# Side-chain substitutions in a nanobody against beta-mammal toxin Css4

The target was beta-mammal toxin Css4: MNSLLMITACLALVGTVWAKEGYLVNSYTGCKFECFKLGDNDYCLRECRQQYGKGSGGYCYAFGCWCTHLYEQAVVWPLPNKTCNGK

The starting nanobody, numbered sequentially rather than by an antibody scheme: EVQLVESGGGLVQPGGSLTLSCAASGFTVSGKTFAWYRQAPGKKRELVAGIYDNGGTYYMDSVKGRFTISRDNAKNSVYLQMNSLRAEDTAVYYCATVLLIGGRKEVVWGQGTLVTVSS

All structures and binding outcomes here were predicted from a model of the interface, and none was measured.

1. The first variant changed the nanobody's alanine 35 to methionine in CDR1 and isoleucine 51 to methionine in CDR2. Ala35 had rested against the target's Phe63, while Ile51 had only grazed the target's Phe36. Predicted binding was far weaker, and the starting design remained the running best. The model gave no reliable placement for this variant, so its contacts could not be read. A long methionine may not have fitted where alanine met Phe63, but the two substitutions were not tested separately.

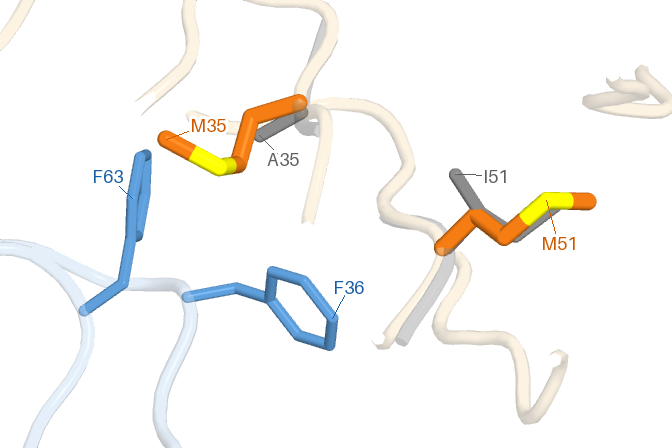
Alanine 35 to methionine and isoleucine 51 to methionine, laid onto the earlier design's pose, with old side chains in gray, new ones in orange and the target's Phe36 and Phe63 in blue. Each close-up shows one of several predicted models, with close polar atoms joined by dashes; the description keeps to bonds found in a majority of the models.

2. Next came tyrosine 52 to phenylalanine in CDR2, where the tyrosine had lain against the target's Glu34 and Phe36. This variant was predicted to bind worse than the running best and was set aside. No trustworthy structure of the complex emerged. Since the substitution removed only a hydroxyl group, that polar tip probably mattered, although the tyrosine's contacts showed no hydrogen bond to explain why.

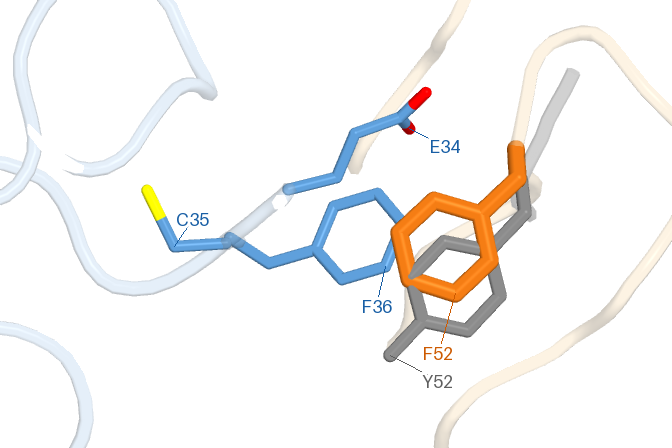
Tyrosine 52 to phenylalanine, beside the target's Glu34, Cys35 and Phe36.

3. Two CDR2 neighbors changed together, tyrosine 52 to methionine and aspartate 53 to serine. Tyr52 had touched the target's Glu34 and Phe36, and Asp53 had held its negative charge close to that same glutamate. Predicted affinity increased greatly, making this the running best. Met52 kept the tyrosine's partners, Ser53 hydrogen-bonded to Glu34 through both backbone and side chain, and the nanobody's Val107 gained contact with the target's Phe63. Trading charge repulsion for hydrogen bonds was a plausible reason, though this variant alone could not divide the credit.

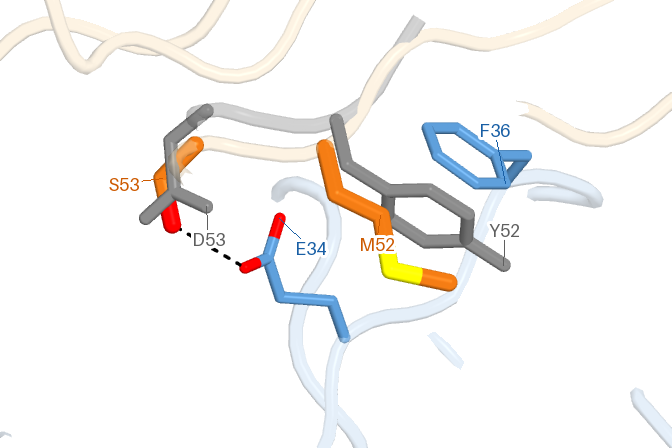
Tyrosine 52 to methionine and aspartate 53 to serine, with the target's Glu34 and Phe36.

4. In CDR1, threonine 33 to isoleucine replaced a residue that had hydrogen-bonded to the target's Glu34 and leaned on its Phe36 and Phe63. By the model, the variant was more likely to bind, and it became the running best. Ile33 gave up the hydrogen bond but pressed against the same target residues, while the nanobody's Met52 lost contact with Glu34. A branched hydrocarbon probably suited the neighboring phenylalanine rings better than a hydroxyl did.

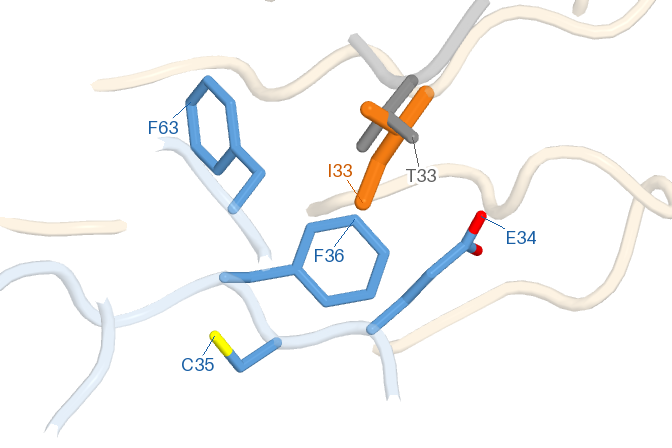
Threonine 33 to isoleucine, among the target's Glu34, Cys35, Phe36 and Phe63.

5. Also in CDR1, glycine 31 to arginine added a long, charged side chain at a position with no consistent target contact. Predicted binding was essentially unchanged, so the running best kept its glycine. Arg31 found no lasting partner either, and presumably stayed in the solvent, where its charge made little difference.

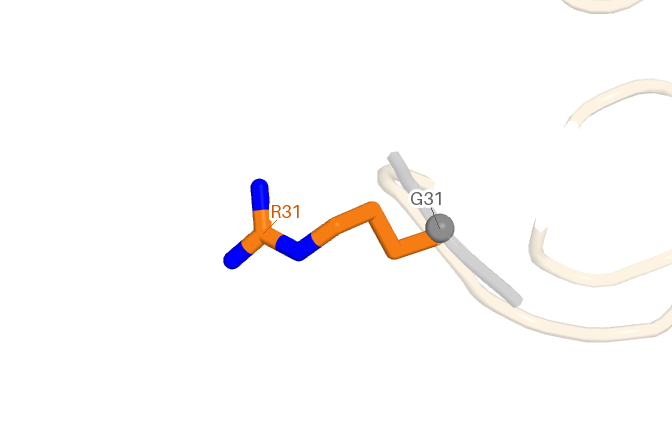
Glycine 31 to arginine, with no target residue near enough to be drawn.

6. Serine 53 to aspartate restored the starting residue at a CDR2 position where serine had been hydrogen-bonding to the target's Glu34. Predicted affinity decreased sharply, and Ser53 stayed. The aspartate lost those hydrogen bonds and again put one negative charge beside another. As a lone substitution, it showed that serine's advantage here was large in its own right, most likely because serine could donate hydrogen bonds to a glutamate that aspartate repelled.

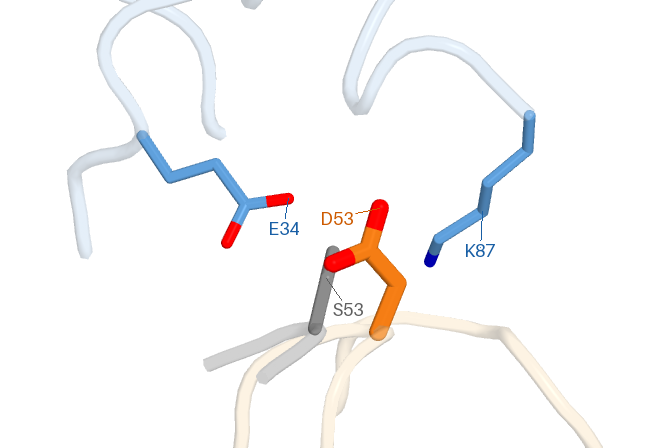
Serine 53 to aspartate, with the target's Glu34 and Lys87.

7. Methionine 52 to tyrosine restored the starting residue next door. In the running best, Met52 had been touching only the target's Phe36. Predicted binding was stronger, and the tyrosine was carried forward with Ile33 and Ser53. Tyr52 reached the target's Glu34 as well as Phe36, suggesting that a broad ring with a polar tip covered this part-charged, part-greasy surface better than a flexible chain. The methionine in variant 3 had probably just ridden along with the serine.

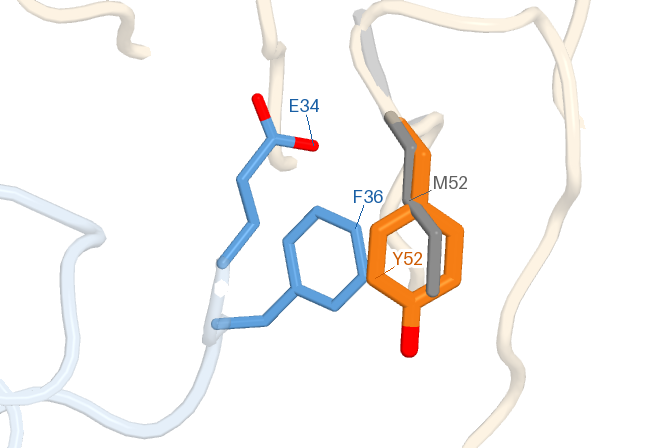
Methionine 52 to tyrosine, next to the target's Glu34 and Phe36.

8. This variant combined tyrosine 52 to alanine with tyrosine 58 to lysine. Both CDR2 rings had rested on the target's Phe36, and Tyr52 had also met its Glu34. The pair was predicted to bind worse than the running best and was not kept. Ala52 only brushed its former partners, Lys58 still lay against Phe36, and the backbone of the nanobody's Gly31 gained a hydrogen bond to the target's Lys87. That bond apparently did not make up for the lost aromatic surface, though each substitution's share was unclear.

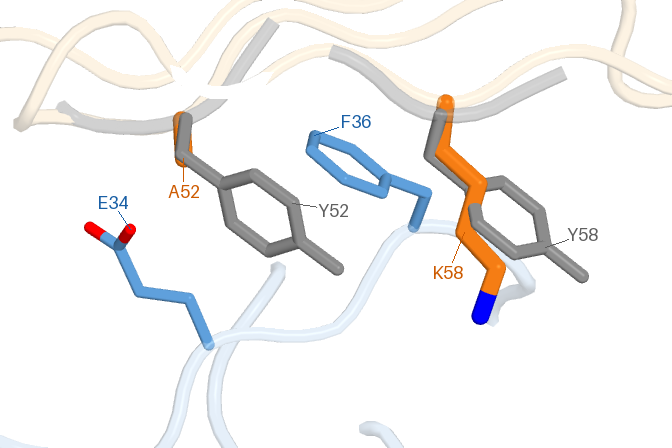
Tyrosine 52 to alanine and tyrosine 58 to lysine, with the target's Glu34 and Phe36.

9. Glycine 50 to serine was paired with serine 53 to glutamate, both in CDR2. Gly50 had made glancing contact with the target's Phe36, and Ser53 had hydrogen-bonded to its Glu34. The model rated this variant far less likely to bind, leaving the running best in place. The nanobody shifted, with Ser50 grazing the target's Leu38 and Glu53 making no stable contact. Its Ala35 left the target's Phe63, and its framework Tyr37 lost hydrogen bonds to the backbone of Phe36 and Leu38. Repulsion from Glu34, crowding at position 50, or both could have displaced it.

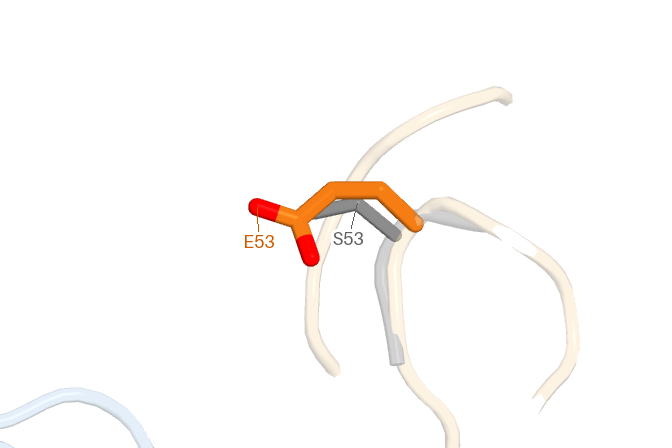
Serine 53 to glutamate, with the old binder laid onto the new pose and no target residue close enough to be drawn.

10. Serine 53 to arginine came with valine 107 to isoleucine in CDR3. The serine had bonded to the target's Glu34, while the valine had sat against its Ala62 and Phe63. Predicted affinity decreased, and neither substitution was adopted. Arg53 kept the backbone hydrogen bond, formed a salt bridge with Glu34 and touched the target's Lys87. Ile107 contacted the target's Leu38 and Ala62 but no longer Phe63, and the nanobody's Val98 lost Ala62. The cost may have come from arginine's bulk or from the rearranged CDR3 packing.

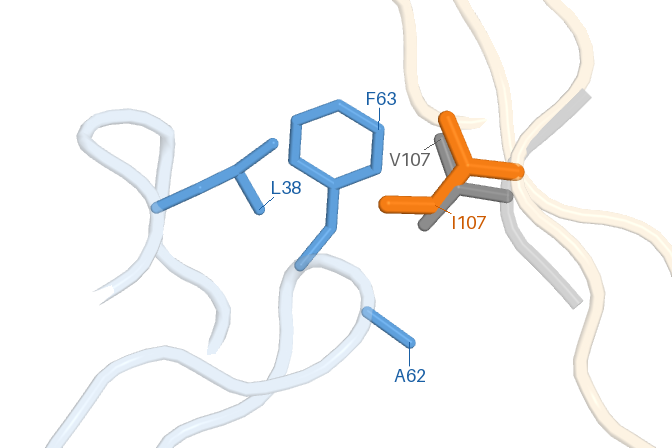
Valine 107 to isoleucine, near the target's Leu38, Ala62 and Phe63.

11. Serine 53 to arginine appeared again, now with threonine 97 to glycine in CDR3. Ser53 had been hydrogen-bonded to the target's Glu34, and Thr97 had only skimmed its Phe63. Predicted binding was much weaker than for the running best, which stood. This time Arg53 lay against Glu34 without a salt bridge or hydrogen bond. Gly97 still skimmed Phe63, but the nanobody's Val107 lost that ring. Glycine may have loosened CDR3, adding to the loss of serine's hydrogen bonds.

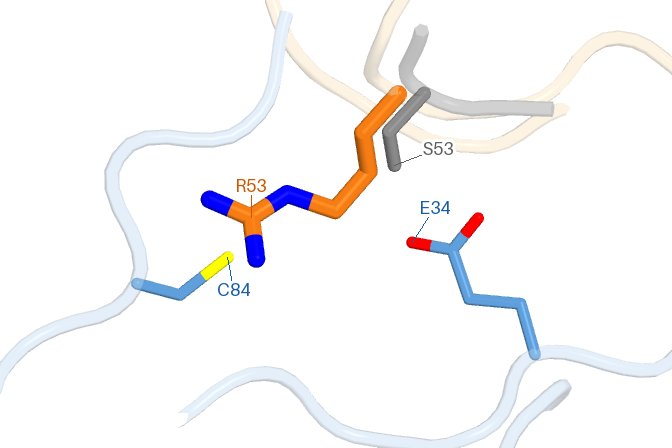
Serine 53 to arginine, with the target's Glu34 and Cys84.

12. On its own, serine 53 to glutamine put a longer neutral side chain in place of the hydrogen-bonding partner of the target's Glu34. The variant was predicted to bind far worse and was dropped. The model could not place it with confidence, so no contacts explained the result. Still, glutamine can donate hydrogen bonds and carries no charge, which suggested that serine's small size mattered along with its polarity.

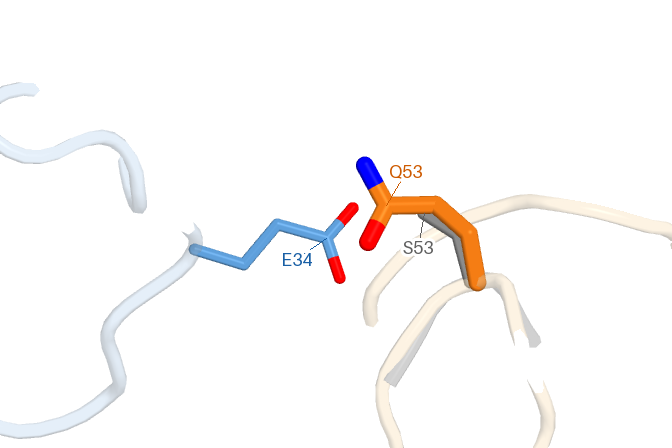
Serine 53 to glutamine, laid onto the earlier design's pose beside the target's Glu34.

13. The next substitutions were tyrosine 52 to arginine in CDR2 and valine 98 to leucine in CDR3. Tyr52 had covered the target's Glu34 and Phe36, and Val98 its Ala62 and Phe63. A large decrease in predicted affinity followed, so the running best was unchanged. Arg52 touched only Phe36, forming no salt bridge with Glu34, and Leu98 retained only Ala62. Each new side chain seemed to fit less well, and either could have driven the loss.

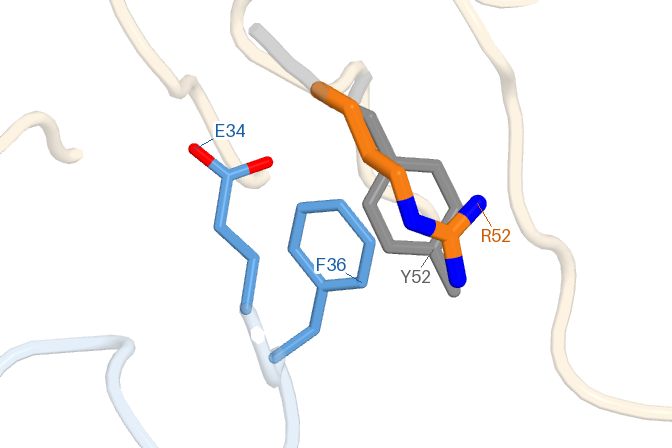
Tyrosine 52 to arginine, alongside the target's Glu34 and Phe36.

14. Isoleucine 33 to tyrosine in CDR1 accompanied tyrosine 52 to histidine in CDR2. Both old residues had contacted the target's Glu34 and Phe36, with Ile33 also reaching its Phe63. By the model, this variant was much less likely to bind than the running best, and it was discarded. It had no dependable bound structure. Tyrosine might have been too bulky at position 33, or histidine too small at 52, but both ideas remained conjecture.

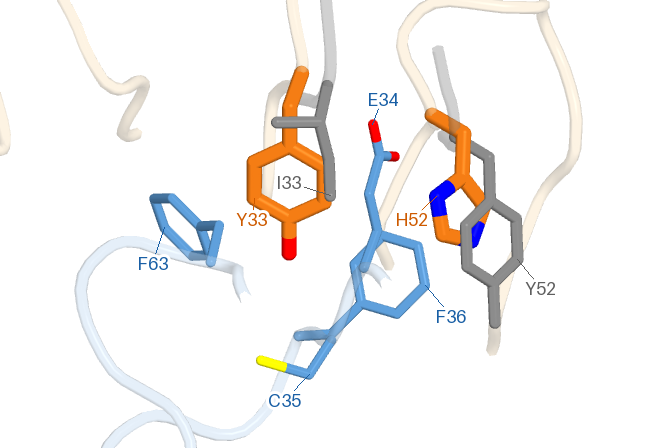
Isoleucine 33 to tyrosine and tyrosine 52 to histidine, with the target's Glu34, Cys35, Phe36 and Phe63.

15. Isoleucine 33 to arginine changed only the CDR1 residue nestled against the target's Glu34, Phe36 and Phe63. Predicted binding was far weaker, and Ile33 was retained. Arg33 kept those contacts and even added a salt bridge to Glu34 and a hydrogen bond to the backbone of Phe63, but it also approached the target's positively charged Lys32. That repulsion, together with the cost of stripping water from a charge in a largely hydrophobic spot, probably outweighed the new bonds.

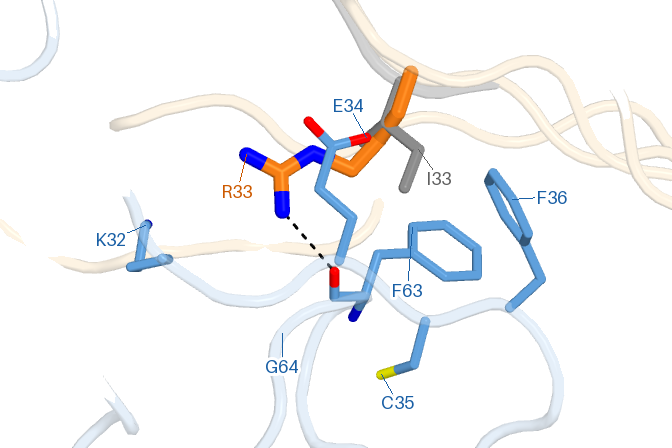
Isoleucine 33 to arginine, among target residues including Lys32, Glu34, Phe36 and Phe63.

16. Tyrosine 52 to asparagine in CDR2 was combined with threonine 97 to tyrosine in CDR3. Tyr52 had lain across the target's Glu34 and Phe36, whereas Thr97 had scarcely met its Phe63. The combination was predicted to bind much worse, and the running best held. With no reliable model of the complex, the cause stayed uncertain. Losing the ring at position 52 would fit the earlier variants, although a bulky residue at 97 could also have disturbed CDR3.

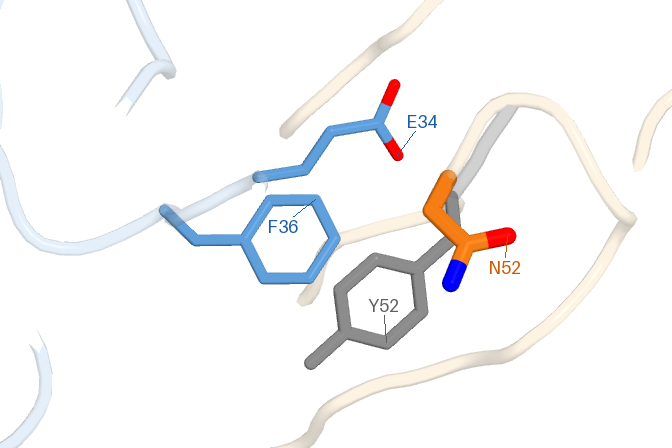
Tyrosine 52 to asparagine, laid onto the earlier design's pose near the target's Glu34 and Phe36.

17. Alanine 96 to threonine enlarged a CDR3 residue that had rested on the target's Phe63. Predicted affinity stayed about the same, and the running best kept its alanine. Thr96 still touched Phe63, while the nanobody's Val98 lost contact with the target's Ala62. The position appeared to tolerate a slightly larger side chain without benefiting from it.

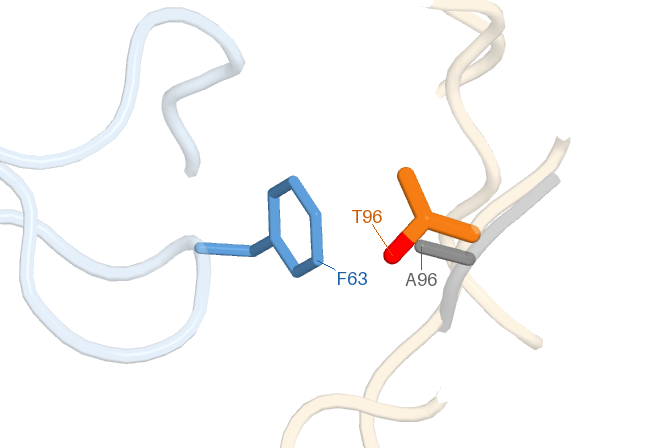
Alanine 96 to threonine, beside the target's Phe63.

The best design overall was variant 7: EVQLVESGGGLVQPGGSLTLSCAASGFTVSGKIFAWYRQAPGKKRELVAGIYSNGGTYYMDSVKGRFTISRDNAKNSVYLQMNSLRAEDTAVYYCATVLLIGGRKEVVWGQGTLVTVSS

It differed from the start by threonine 33 to isoleucine and aspartate 53 to serine. Its predicted binding was far stronger than that of the starting nanobody, and its interface was modeled with confidence.

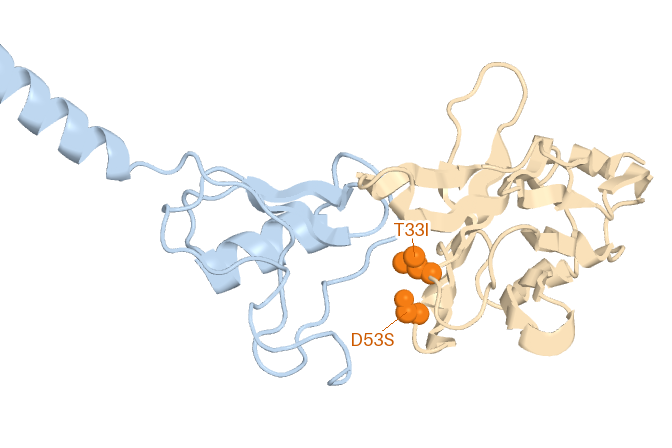
The whole final complex, with the target in pale blue, the nanobody in pale orange and the side chains that differ from the start as orange spheres.

Taken together, the predictions favored a binder that fitted closely around the target's Phe36 and Phe63 while offering hydrogen bonds to its Glu34. On the nanobody, that meant a small, neutral serine at position 53, a branched hydrophobic isoleucine at 33, and tyrosine at 52, where even phenylalanine did less well.

Other nanobody residues completed the modeled interface, though their preferences were less well tested. Ala35, Ala96, Val98 and Val107 supplied compact hydrophobic side chains around the target's Phe63, while Leu47 and Tyr58 lay against its Phe36. From the framework, Tyr37 and Trp109 met the target's Leu38, with Tyr37 also hydrogen-bonding to the target's backbone.

The predictions disfavored a negative charge or a long side chain at nanobody position 53, arginine at 33, and replacing Tyr52. Larger residues at 35, 50, 98 and 107, and changes at 97, also fared poorly, but only alongside other substitutions. Neither variant that formed a salt bridge to the target's Glu34 improved predicted binding, and the model preferred to meet that charge with neutral side chains of a fitting size.